# A minibinder against the ascorbate-specific PTS system EIIA component

The starting design is a 94-residue minibinder that sets its third helix against a largely hydrophobic surface of the ascorbate-specific PTS system EIIA component from Eubacteriales.

Target sequence: MIENLININTISSNVNASNWKDAVKKAGNLLLEEGFIEERYIEAMIDKVEELGPYIVIAPGIAMPHSRPEDGVNKTGVALITLEEGINFGHEKNDPVNLVIALAAKDNKSHIKSLSELMEVLGNEELLEKILNSNSSREIYECVNNK

Starting binder: MSEVERIRVDLIDAVEKGDDKRIRKIFKRAMKLAKKLGVELQAPVFSVDGKPIPIVIGNPDFDVDDVPVDDVDPLEAVIATLILLFLLERKEQQ

Binder residues L75, I79, L82, I83 and F86 form that helix's contact face. Helix 1 lies along the target from K109 to E120, while two strands cover target L52 and Y55. All structures and effects described here come from computation, and none has been checked by experiment. Each trial alters the incumbent, the best binder so far.

## Trial 1

Q: What does K to E at position 51, in strand 2, do?

A: Predicted affinity holds steady, and the incumbent stays. The lysine has no lasting contact, while the glutamate sits near target E51. Any repulsion between the two acids appears to cost little.

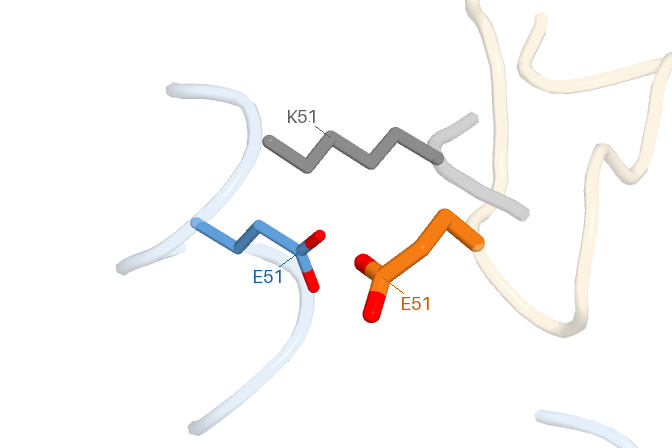
K to E at position 51, with the old side chain gray, the new one orange and target E51 blue. Each close-up shows one of several predicted models, with close polar atoms joined by dashes; the text follows the consensus of the predictions, so the two can differ.

## Trial 2

Q: What about V to A at position 15 with Q to P at position 42?

A: The model sees no real difference, so neither is kept. In helix 1, the smaller alanine retains target I112 but loses K109. In strand 1, proline meets target I58, whereas glutamine rests on Y55.

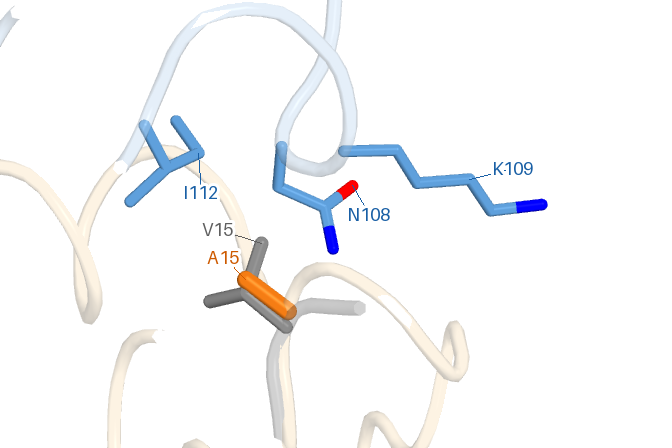
V to A at position 15, with target N108, K109 and I112.

## Trial 3

Q: How does helix 1 take I to V at position 12 and E to L at position 16?

A: Predicted binding is level, and the incumbent stands. Valine preserves the contacts with target I112 and K113. Leucine trades a salt bridge to target K113 for hydrophobic contact with I112, possibly an even exchange.

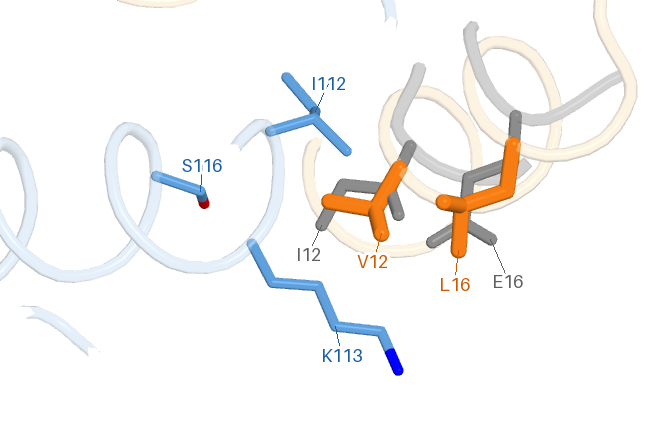
I to V at position 12 and E to L at position 16, with target I112, K113 and S116.

## Trial 4

Q: What follows from I to L at position 79 and F to T at position 86, in helix 3?

A: Predicted affinity hardly moves, and both are dropped. Position 79 keeps target L103 but loses H66. Threonine gives up most of the ring's broad hydrophobic contact, retaining target L122 and hydrogen-bonding to the M119 backbone. Binder L82 and I83 now reach that methionine, which may compensate.

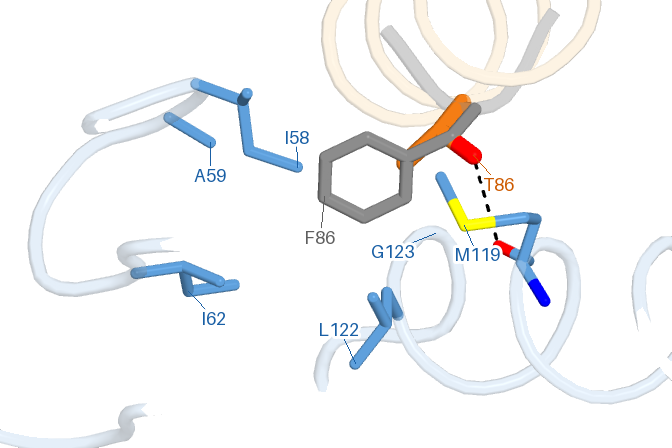
F to T at position 86, with target I58, A59, I62, M119, L122 and G123.

## Trial 5

Q: What if V to A at position 15 comes with E to H at position 89?

A: Predicted affinity rises, and this becomes the incumbent. Alanine again keeps only target I112. In helix 3, histidine removes a negative charge near target E120 and rests against G123. Relief of repulsion is a plausible cause, since the alanine brings no gain in trial 2, but neither substitution is tried alone.

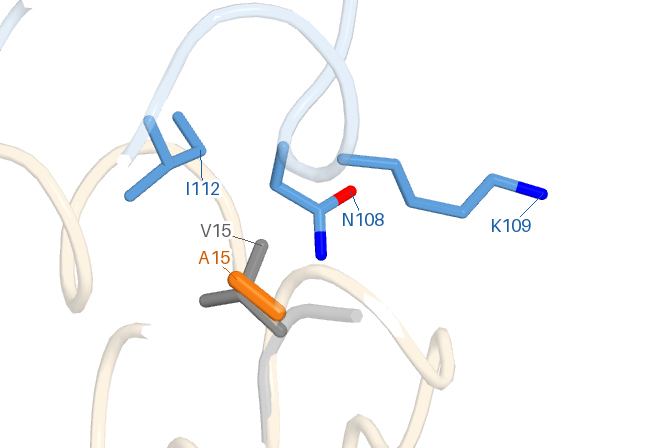
V to A at position 15, beside target N108, K109 and I112.

## Trial 6

Q: How do P to Y at position 52 and F to I at position 86 fare?

A: They tie with the incumbent in the model and are set aside. In strand 2, position 52 leaves target L52 and hydrogen-bonds to R68. Isoleucine covers less than phenylalanine but still touches target M119 and L122, so gains and losses may cancel.

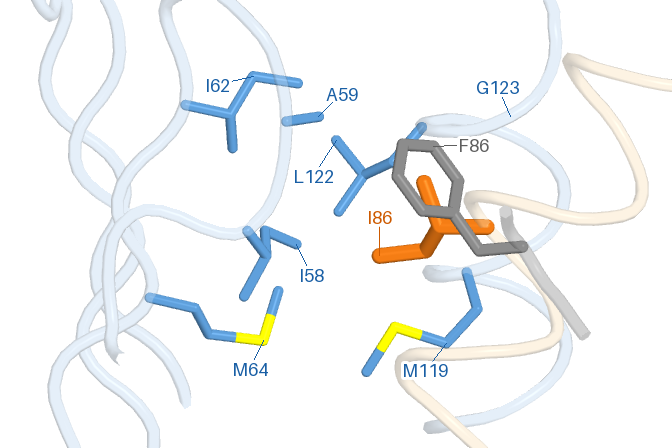
F to I at position 86, with target residues including I58, M119 and L122.

## Trial 7

Q: What comes of L to D at position 75, early in helix 3?

A: The design is less likely to bind, by the model, and leucine stays. It nestles among target P69, A105 and N108, whereas aspartate only grazes N108. A short, charged side chain that prefers water probably cannot replace this nonpolar packing.

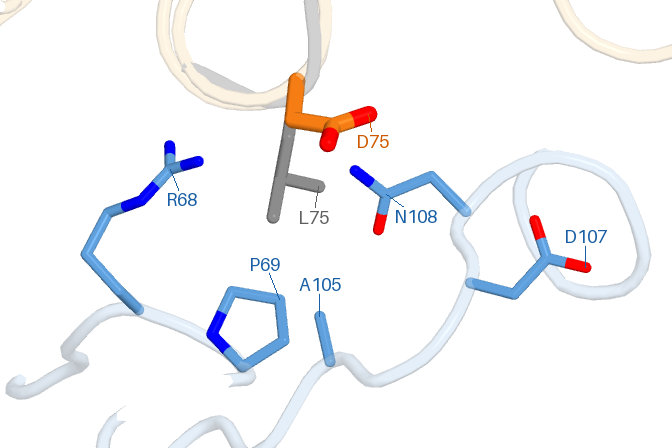
L to D at position 75, with target R68, P69, A105, D107 and N108.

## Trial 8

Q: And next door, E to R at position 76?

A: Predicted affinity is much the same, so the incumbent remains. A salt bridge to target R68 gives way to two neighboring positive charges. The contacts do not explain why this is tolerated.

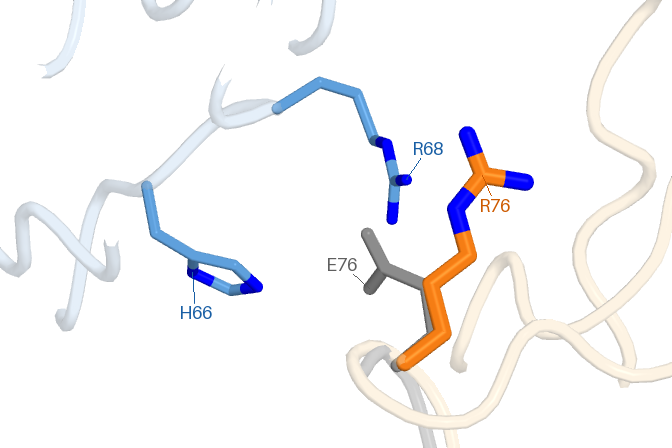
E to R at position 76, with target H66 and R68.

## Trial 9

Q: What do L to M at position 41 and L to F at position 87 bring?

A: There is no predicted gain or loss, and neither is adopted. Both leucines only brush the target loop around I58. Methionine, in strand 1, loses that touch, while phenylalanine, in helix 3, settles on target A59. Both sites seem peripheral.

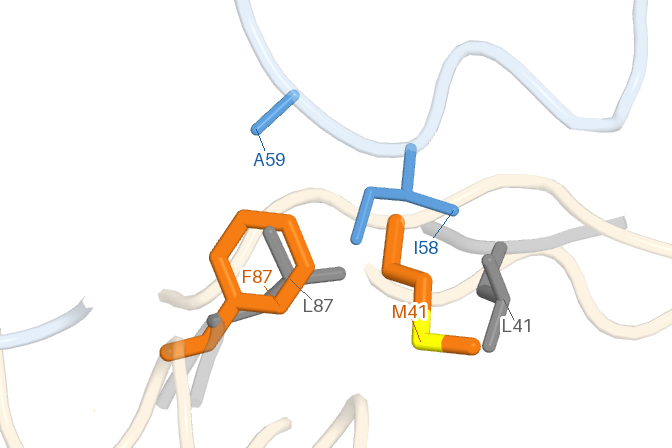
L to F at position 87 and L to M at position 41, with target I58 and A59.

## Trial 10

Q: What about P to E at position 74 with L to Y at position 87, both in helix 3?

A: Predicted affinity falls, and the pair is discarded. Glancing contacts become firmer: glutamate lies against target N108, and tyrosine against I58 and A59, with a hydrogen bond to the I58 backbone. However, binder F86 loses target I58, and binder P54 loses target L52. Those losses may outweigh the additions, though neither substitution can be singled out.

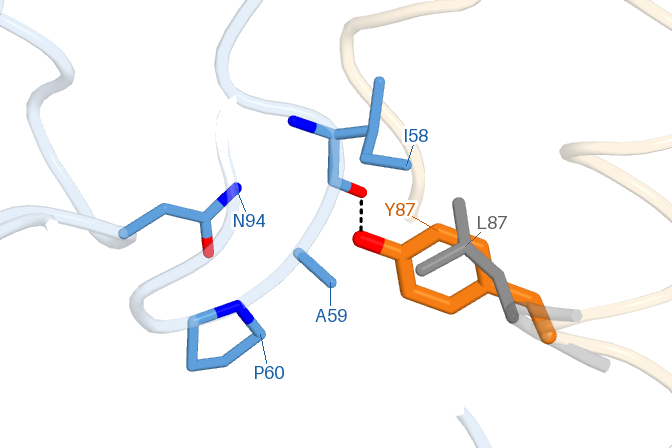
L to Y at position 87, with target I58, A59, P60 and N94.

## Trial 11

Q: What does E to I at position 16 do in helix 1?

A: Modelled binding is essentially unchanged, so glutamate stays. It skims target K109 and K113, while isoleucine leans on I112. Binder I12 and L82 also gain that target residue as binder V78 loses it, suggesting that the packing is mostly redistributed.

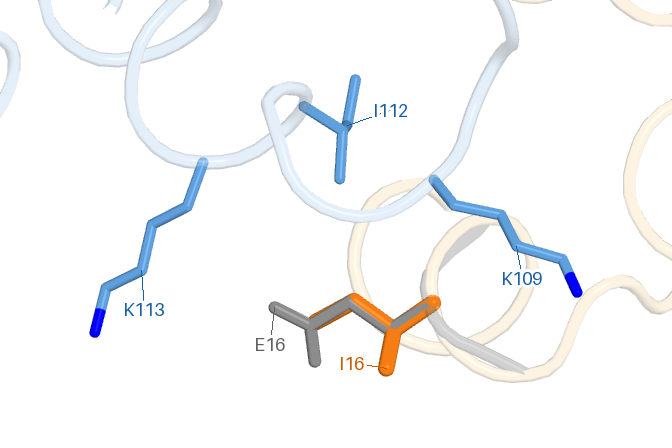
E to I at position 16, with target K109, I112 and K113.

## Trial 12

Q: How do D to E at position 20 and I to L at position 79 compare with the incumbent?

A: The model finds binding about as likely, and neither is retained. In helix 2, the longer acid loses a hydrogen bond to target N108. Leucine again keeps target L103 without H66. Neither lost contact appears essential.

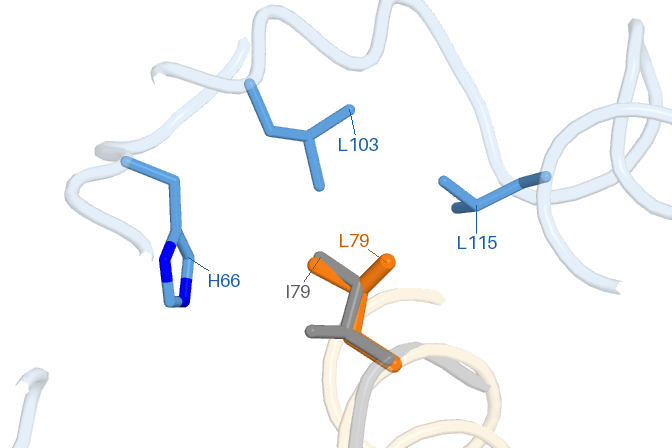
I to L at position 79, with target H66, L103 and L115.

## Trial 13

Q: What happens with L to I at position 41?

A: Predicted affinity stays flat, and the incumbent continues. Leucine's faint contact with target I58 disappears, consistent with this strand position contributing little.

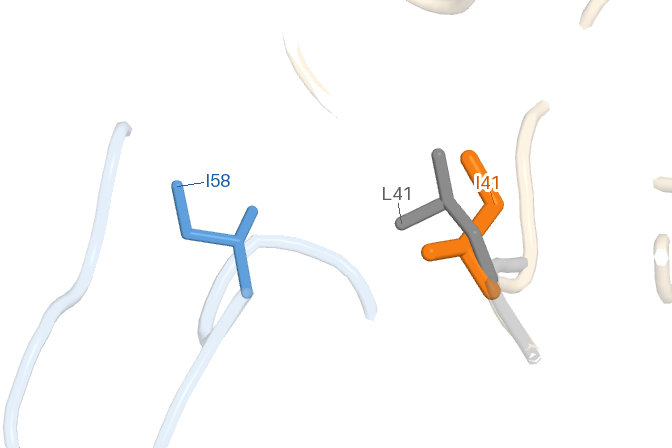
L to I at position 41, with target I58.

## Trial 14

Q: What results from K to R at position 51 and I to G at position 83?

A: The prediction barely shifts, and both are left behind. Arginine loses the salt bridge that the incumbent's lysine makes with target E51, and glycine gives up packing against target I58 and M64. New contacts elsewhere, including binder F46 with target L52, may offset this.

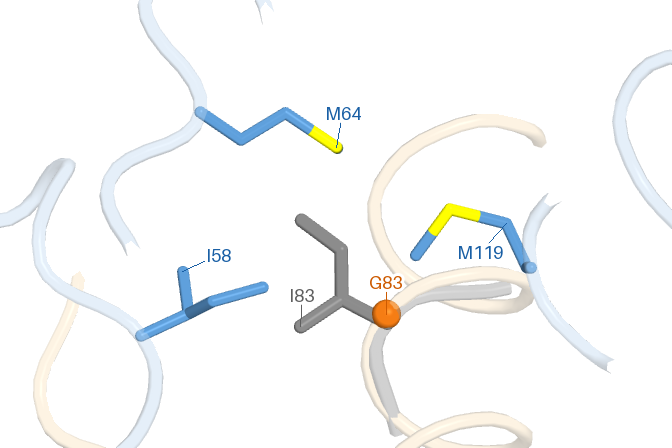
I to G at position 83, with target I58, M64 and M119.

## Trial 15

Q: How does strand 1 respond to A to T at position 43?

A: The result is a predicted gain and a new incumbent. Alanine has no stable partner, but threonine rests on target Y55, replacing binder Q42 there. Its branched side chain suits a strand and may help seat the binder, whose E40, F86 and Q93 regain target K93, I62 and E125, respectively.

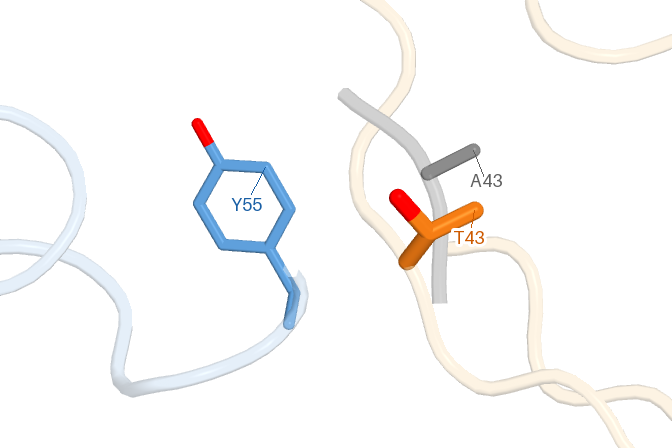
A to T at position 43, with target Y55.

## Trial 16

Q: What does L to K at position 82 do midway along helix 3?

A: Predicted affinity falls sharply, so leucine is retained. It lies against target L115 and S116. Lysine keeps L115 and hydrogen-bonds to target S116 and the I112 backbone, while binder R8 loses its own bond to that serine. Burying a charge without an acidic partner probably costs far more than these bonds repay.

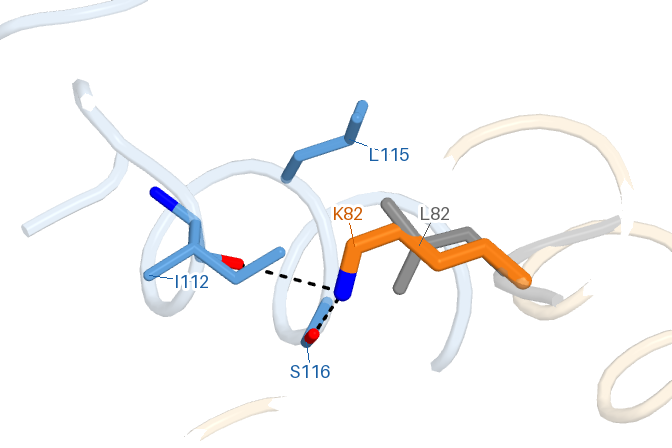
L to K at position 82, with target I112, L115 and S116.

## Trial 17

Q: What about P to I at position 44, in strand 1?

A: This is a predicted loss, and proline stays. Its ring sits on target L52 and Y55, whereas isoleucine makes no lasting contact and binder V45 takes over both partners. The strand apparently shifts, suggesting that proline's rigid shape helps position it.

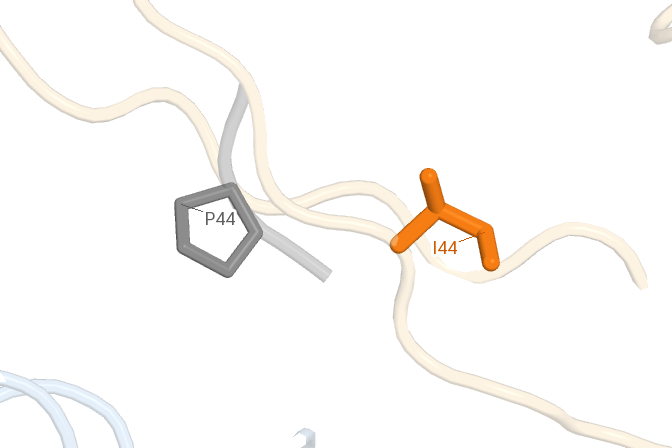
P to I at position 44, with the old binder laid onto the new pose and no target residue near enough to draw.

## Trial 18

Q: What comes of D to P at position 20 with L to A at position 87?

A: Predicted binding is comparable, and the incumbent holds. Proline removes the hydrogen bond to target N108, and alanine loses a light touch on target I58 and A59. Both interactions seem dispensable.

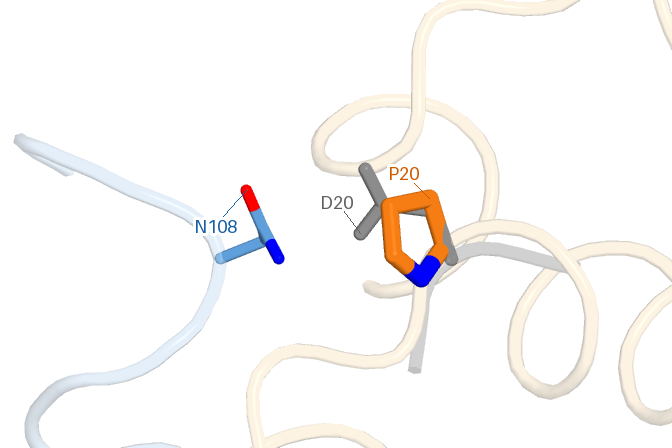
D to P at position 20, with target N108.

## The best design and what the target wants

The best design carries V to A at position 15, A to T at position 43 and E to H at position 89. By the model, it is more likely to bind than the start, and its interface is predicted with confidence.

Final binder: MSEVERIRVDLIDAAEKGDDKRIRKIFKRAMKLAKKLGVELQTPVFSVDGKPIPIVIGNPDFDVDDVPVDDVDPLEAVIATLILLFLLHRKEQQ

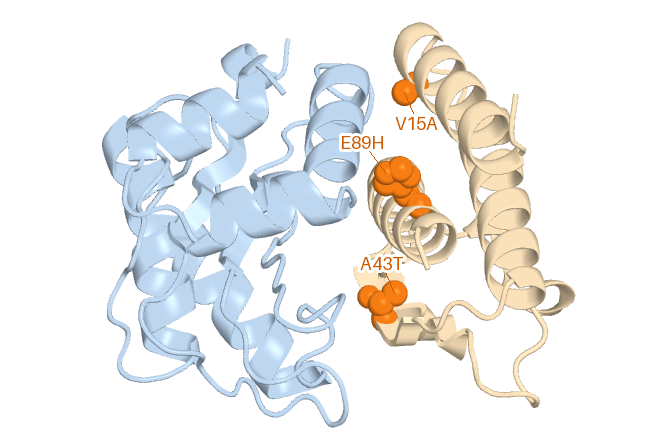
The final complex, with the target pale blue, the binder pale orange and side chains that differ from the start as orange spheres.

The predictions favor nonpolar side chains at two sites in helix 3: L82 against target L115 and S116, and L75 against target P69 and A105. In strand 1, they favor T43 on target Y55, beside a rigid P44 covering target L52 and Y55. A non-acidic residue at position 89, near target E120, may also help. Binder I79, I83 and F86 extend the hydrophobic face, yet each tolerates replacement in paired substitutions.

The changes to avoid are lysine at position 82 above all, aspartate at 75, isoleucine at 44, and glutamate at 74 combined with tyrosine at 87. Extra hydrogen bonds do not by themselves promise higher predicted affinity against this target.